The starting design was a 116-residue nanobody modelled against a nuclear transport factor 2 family protein from Nitrobacteraceae. All structures and outcomes here are computed predictions, untested by experiment.

Target: MTENIRALFDRWERVWHEGRFDLIPDCVGSHYIRHDERGDRTVTRDEYAAELHTVHQDRPGIRVVVYDHSFSTDRAWFRFAFVWPDPTTGEKRSRAGMQSYRIEGGKLAETWITMLNLGTAWADEPQISWTRRKT

Starting nanobody: QVQLQESGGGLVQAGGSLRLSCAASGNTRSISSMGWYRQAPGKEREFVAGIGRVSTWYADSVKGRFTISRDNAKNTVYLQMNSLKPEDTAVYYCAAEDFYGSPDYWGQGTQVTVSS

Modelled complex:
């Protein structure tokens, strides 16, 4: 079970960091429930793929840096930060946060995300990848 | 870095309409979304409507009555408020966020008063 979730987030990391948007159907359920400070909403896989595409268009080089994670049967928890070059100035921007997921049928079904203020970062060392701690 | 200026508030009778505007200036390319929040006296500030590059979304209390839109050439976001009710009386704040999370930039607020 943990290995299935690990494989899912290895694929999801490739979507984010390698531009493998072709993998989105193997990562995201047909409907995806999102909870954040902008409110609660359900998006289709295609709607979310379009949103994710605009994130990368507007912020080329954006990365999701994971600092810690925990997997259980159908849940994943991450402490992480978004890091990106400011689209106008090129200055490094960051925003630290936490995110959890509910997994259904091997795919992302629901997520809760909360972010600290713009400019925040975690002080400790990040993991090697989203699913692998530094040993 | 980003400044937001609201306009269009005022006094209106119940059932009437108002249109709020919010002009953004400064480093506007860094903004991922803009929106409106409101705060009535003695209440917590609440989300009203938001607009991103490809989507809009609304609080349940205003859905079907309020419409958010954007004029990218002017870096301006609008809130068309129809079928106004006394419960809509509040200070309305424009807000913008760089990327995900709480709004990073706020306007000064504009008063909307709906008389019965």
């Amino acid at each position: 079970m943990t290995e299935n979730i690990r494989a899912l987030f290895d694929r999801w990391e490739r979507v984010w960091h390698e531009g493998r948007f072709d993998l989105i159907p193997d990562c995201v359920g047909s409907h995806y429930i999102r909870h954040d400070e902008r409110g609660d909403r359900t998006v289709t896989r295609d709607e979310y793929a379009a949103e994710l595409h605009t994130v990368h268009q507007d912020r080329p080089g954006i990365r999701v840096v994971v600092y810690d994670h925990s997997f259980s049967t159908d849940r994943a928890w991450f402490r992480f930060a978004f890091v990106w070059p400011d689209p106008t100035t090129g200055e490094k921007r960051s925003r630290a946060g936490m995110q959890s997921y509910r997994i259904e049928g091997g795919k992302l079904a629901e997520t809760w995300i909360t972010m600290l203020n713009l400019g925040t970062a975690w002080a400790d060392e990040p993991q090697i990848s989203w699913t692998r701690r530094k040993t | 870095q980003v400044q937001l200026q609201e306009s269009g508030g005022g006094l209106v009778q119940a059932g009437g309409s108002l249109r709020l505007s919010c002009a953004a200036s400064g480093n506007t390319r860094s903004i991922s979304s803009m929106g409106w929040y409101r705060q009535a006296p003695g209440k917590e500030r609440e989300f009203v409507a938001g607009i991103g590059r490809v989507s809009t979304w609304y609080a349940d209390s205003v859905k079907g009555r309020f419409t958010i839109s954007r004029d990218n050439a002017k870096n301006t976001v609008y809130l068309q408020m129809n079928s106004l009710k006394p419960e809509d009386t509040a200070v309305y704040y424009c807000a913008a966020e760089d990327f995900y999370g709480s709004p990073d930039y706020w306007g000064q607020g504009t008063q909307v008063t709906v008389s019965s």

All three binding loops met the target (numbering is sequential along each chain). CDR3 set F99 and Y100 against target F82, flanked by salt bridges from E97, D98 and D104 to target arginines. CDR2 lay against a helix and a loop, and CDR1 added hydrogen bonds. Each candidate was made from, and compared with, the best design so far.

## Candidate 1: Y100H and G101A

Binder Y100 hydrogen-bonded to target R34 and leaned on F82, while binder G101 grazed target E37, R38 and M115. The pair was predicted to be harmful. No reliable pose emerged to show which substitution mattered.

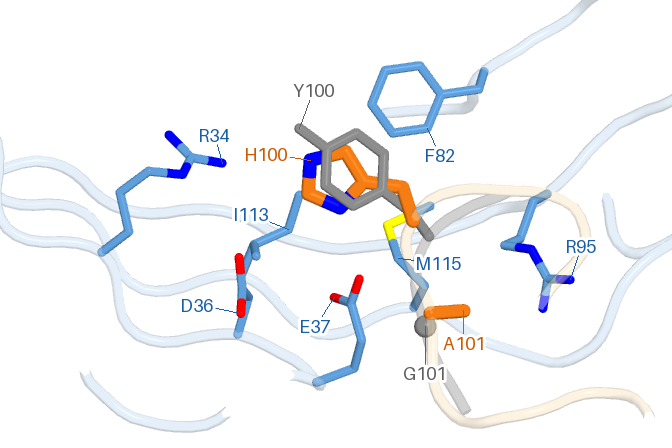
Y100H and G101A near target R34, E37 and F82, with old side chains gray, new ones orange and target residues blue. Only one of the repeated predictions is pictured each time, with dashes for its possible hydrogen bonds; the text counts only contacts that most of the models share.

## Candidate 2: N27S and Y100R

Binder N27 hydrogen-bonded to target D86 and T88, and Y100 to target R34. The prediction was very harmful, with no dependable pose. An arginine may be repelled by target R34 and R95, though N27S could also have contributed.

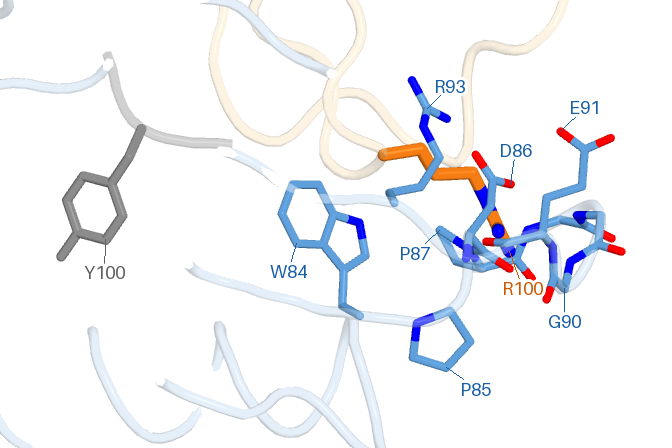
The Y100R variant laid onto the earlier pose, with target W84, D86 and T88.

## Candidate 3: W57Y and Y100L

Binder W57 rested on target R38, and Y100 on target F82. Replacing both was predicted to do great harm. The placement became uncertain, perhaps because both sites lost aromatic surface.

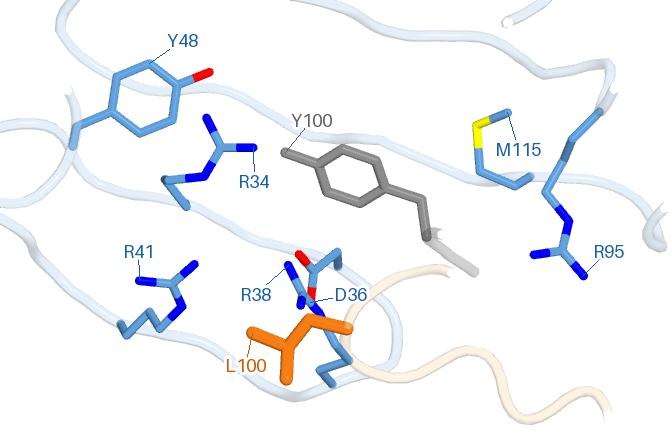
Y100L laid onto the earlier pose, near target R34, R38 and R95.

## Candidate 4: V54I

Binder V54 touched E51 on the target helix. Isoleucine was predicted to be harmless, performing about the same, and was not kept. It also reached target A50 and T54, suggesting spare room but little reward for filling it.

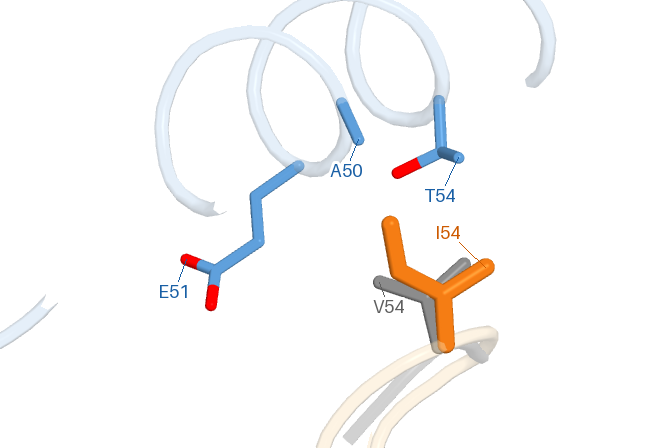
V54I beside target A50, E51 and T54.

## Candidate 5: G101Q and S102V

Binder G101 brushed target E37, to which binder S102 hydrogen-bonded. Together the substitutions came out as harmful, leaving the pose unsettled. Glutamine might crowd a spot suited to glycine, but its effect was not isolated.

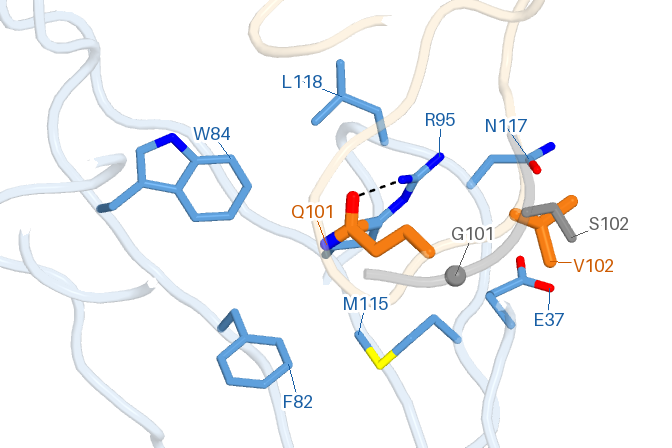
G101Q and S102V with target E37, R95 and M115.

## Candidate 6: R29L and V54R

Binder R29 skimmed target P87 and T88, while V54 lay against target E51. A large harmful effect was predicted. Arginine near a glutamate sounds attractive, but there was no trustworthy pose to explain the result.

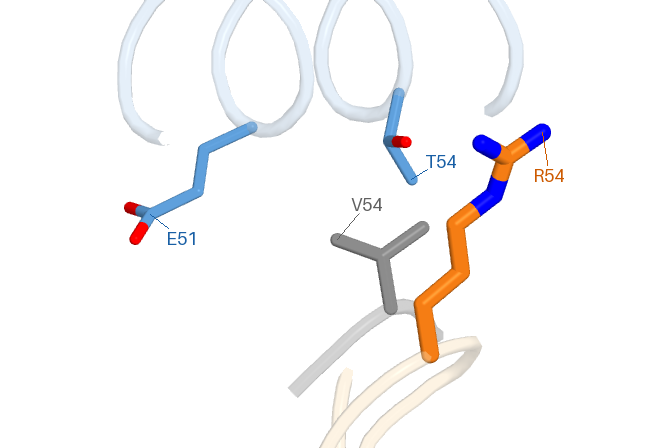
V54R with target E51 and T54.

## Candidate 7: S55H

Binder S55 only just reached target E51. This single substitution was predicted to be very harmful. The nanobody could not be placed reliably, and the slight original contact does not explain why.

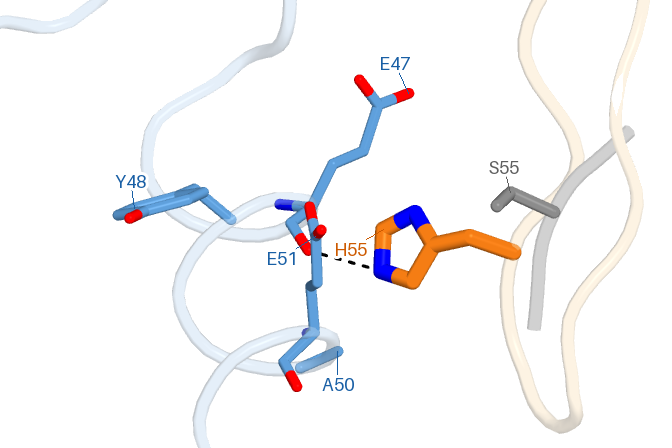
S55H with target E47, Y48, A50 and E51.

## Candidate 8: S33Q and Y100W

Binder S33 grazed target R38, and Y100 engaged target R34 and F82. The combination was predicted to be harmful. Q33 gained a hydrogen bond to target R38, while W100 met target Y48 and V55 instead of R34 and F82. Losing tyrosine's hydroxyl and fit may have outweighed the gain.

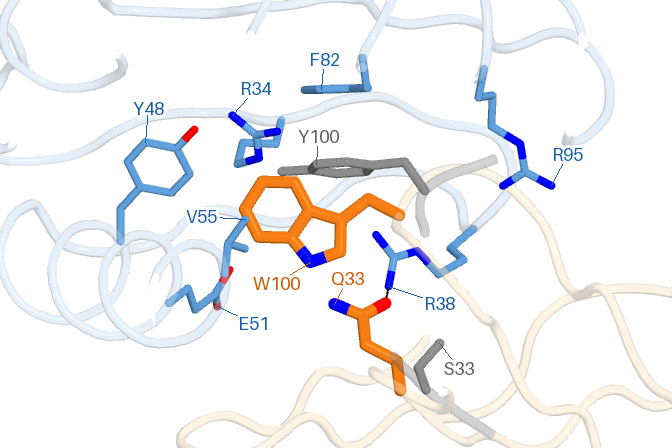
Y100W and S33Q among target R34, R38, Y48 and V55.

## Candidate 9: S55Y and D98E

Binder S55 had little contact beyond a brush with target E51, and D98 formed a salt bridge with target R59. The pair was predicted to be very helpful and became the best design so far.

Y55 lay across target R41, V43 and E51, hydrogen-bonding to both charged residues. The longer E98 moved its salt bridge to target R93. Elsewhere, binder F47 met target G39, V54 met target E47, and G101 bonded backbone to backbone with target E37, although Y100 lost its backbone bond to target R95. Tyrosine plausibly filled a gap between strand and helix, but neither substitution can take sole credit.

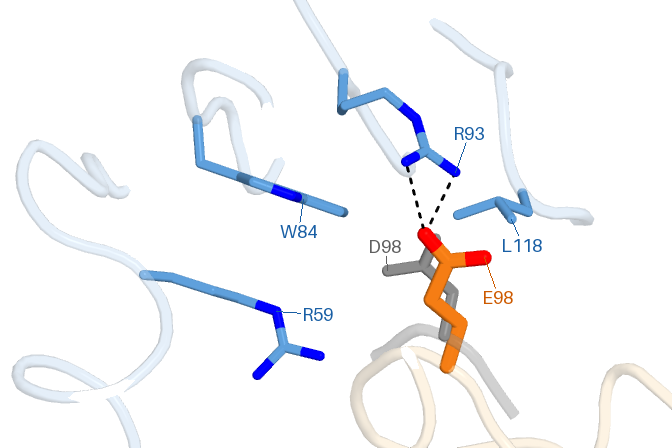
D98E among target R59, W84, R93 and L118.

## Candidate 10: E98D and D104L

Binder E98 and D104 paired with target R93 and R95, respectively. The predicted effect was severely harmful, and no clear pose remained. Shortening one acid and removing the other probably disrupted those salt bridges.

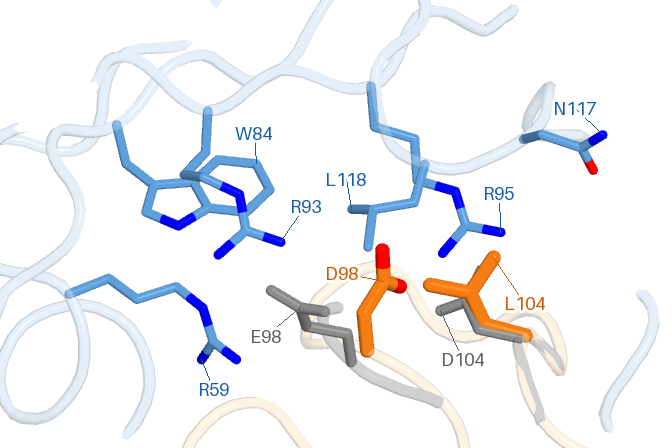
E98D and D104L laid onto the earlier pose, near target R93, R95 and L118.

## Candidate 11: S32Y and F99E

Binder S32 skimmed target R59, while F99 nestled among target V55, R59, I62, F82 and W84. These substitutions were predicted to be very harmful. The pose was unreliable, but putting a charge in that largely hydrophobic pocket is a likely cause.

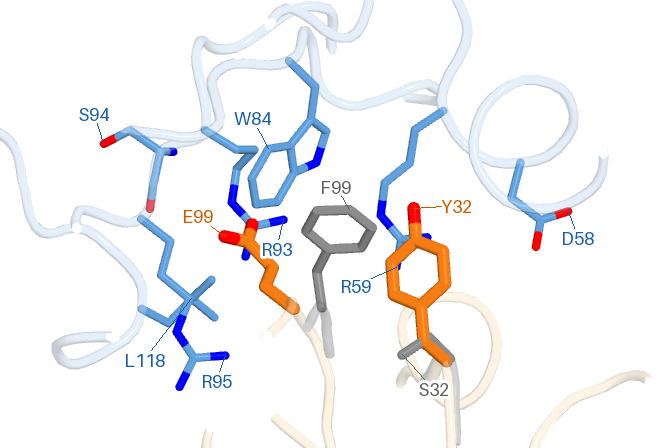
F99E and S32Y laid onto the earlier pose, near target R59, W84 and R95.

## Candidate 12: R53K and S102V

Binder R53 formed a salt bridge with target D58, and S102 hydrogen-bonded to target E37 and R95. Predicted to be helpful as a pair, both substitutions were carried forward. K53 kept the bridge, while V102 traded hydrogen bonds for packing against target E37 and M115, which may suit a nonpolar side chain. S102V had also appeared in candidate 5, so its partner or the surrounding design apparently mattered.

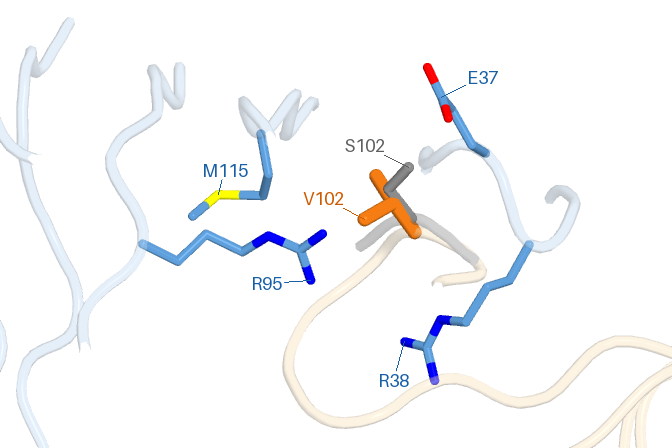
S102V beside target E37, R95 and M115.

## Candidate 13: W57I and G101D

Binder W57 covered target R38 and R41 and hydrogen-bonded to R38's backbone, while G101 bonded to the backbone of target E37. The outcome was computed as very harmful. Both bonds disappeared, and although D101 gained a salt bridge to target R38, it sat near target D36. Lost bonds and repulsion between the acids could each have contributed.

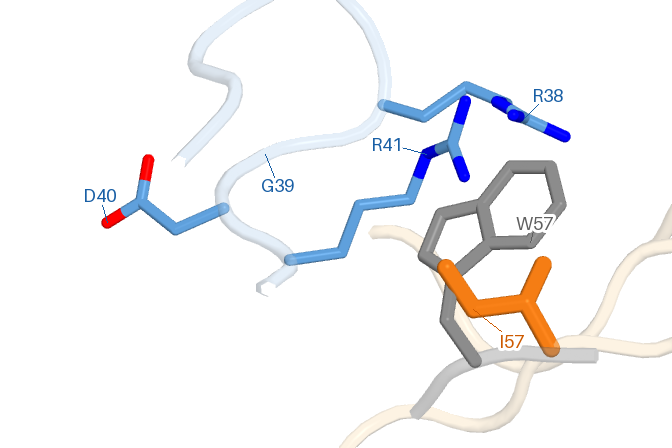
W57I beside target R38, G39, D40 and R41.

## Candidate 14: Y55V and W57Q

These two binder rings spanned target R38, R41, V43 and E51. Removing them was predicted to be strongly harmful. The valine touched only target E51, the glutamine only target R38, and the hydrogen bonds were gone. The smaller side chains seemed unable to cover this surface.

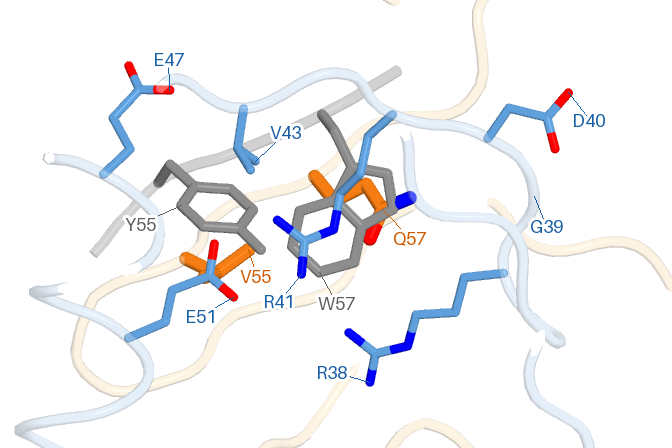
Y55V and W57Q with target R38, R41, V43 and E51.

## Candidate 15: S32H

Binder S32 made only glancing contact with target R59. Histidine was predicted to be helpful and was kept. It rested against target E51 and hydrogen-bonded to it, while binder R29 engaged target P87 and Y55 lost its bond to target R41. The likely benefit was a polar group long enough to reach the helix.

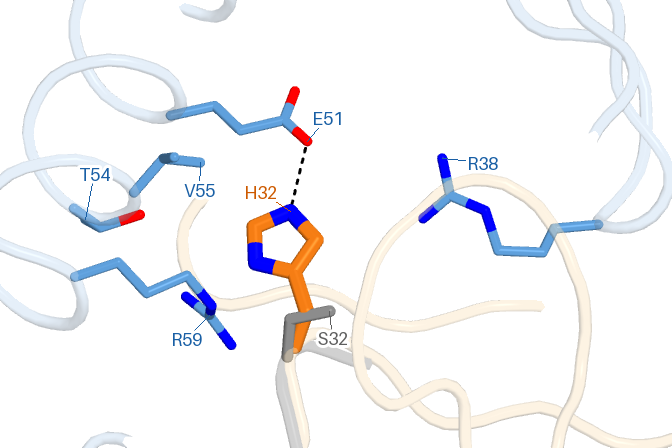
S32H near target E51, T54 and R59.

## Candidate 16: S33N and D104Y

By now binder S33 hydrogen-bonded to target R38, and D104 still paired with target R95. The prediction for this pair was very harmful, with no credible pose. As in candidate 10, losing the acid facing R95 is a plausible but unisolated cause.

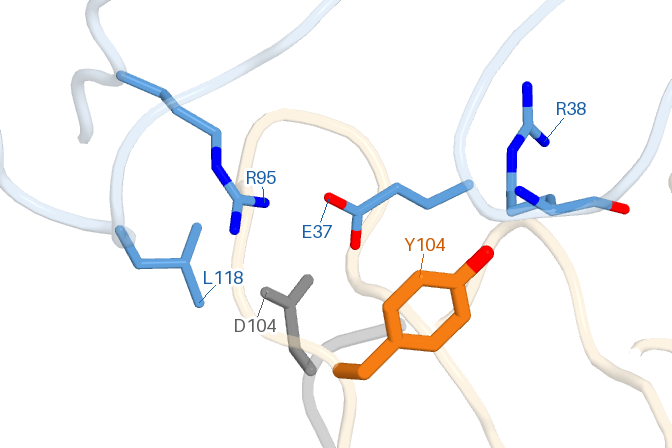
D104Y laid onto the earlier pose, near target R95 and L118.

## Candidate 17: W57F

Binder W57 bonded to the backbone of target R38 and leaned on target R41. Phenylalanine was predicted to be very harmful. It touched only R38, and binder H32, F47 and V54 each lost a contact. Its smaller ring lacks tryptophan's NH donor, suggesting that aromatic character alone was insufficient.

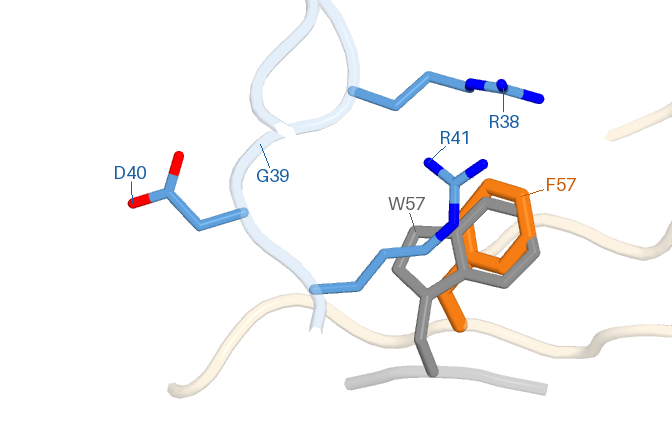
W57F beside target R38, G39 and R41.

## What the predictions favor

The best design overall was candidate 15, carrying S32H, R53K, S55Y, D98E and S102V. It was predicted to be far better than the start, with a confidently modelled interface.

Final nanobody: QVQLQESGGGLVQAGGSLRLSCAASGNTRSIHSMGWYRQAPGKEREFVAGIGKVYTWYADSVKGRFTISRDNAKNTVYLQMNSLKPEDTAVYYCAAEEFYGVPDYWGQGTQVTVSS

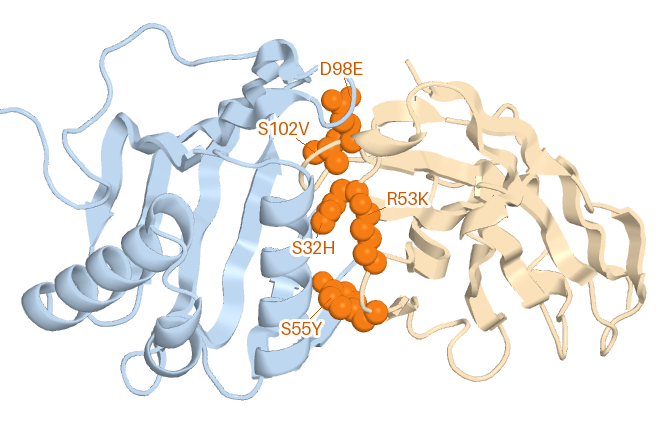
The final complex, with the target pale blue, the binder pale orange and substituted side chains as orange spheres.

The predictions favor an aromatic CDR3 core, with F99 in the target's hydrophobic pocket and Y100 reaching target R34. Around it, they favor acids at binder positions 97, 98 and 104, facing target R38, R93 and R95. Binder W57 suits the target's R38 loop, and H32 supplies a hydrogen bond to target E51. Binder Y55, E98, K53 and V102 also belong to the preferred design, though their gains came only in pairs.

The clearest substitutions to avoid are W57F and S55H, each predicted to be very harmful alone. Paired substitutions also argue against replacing binder F99 or Y100, adding a side chain at G101, or removing the charge at D104.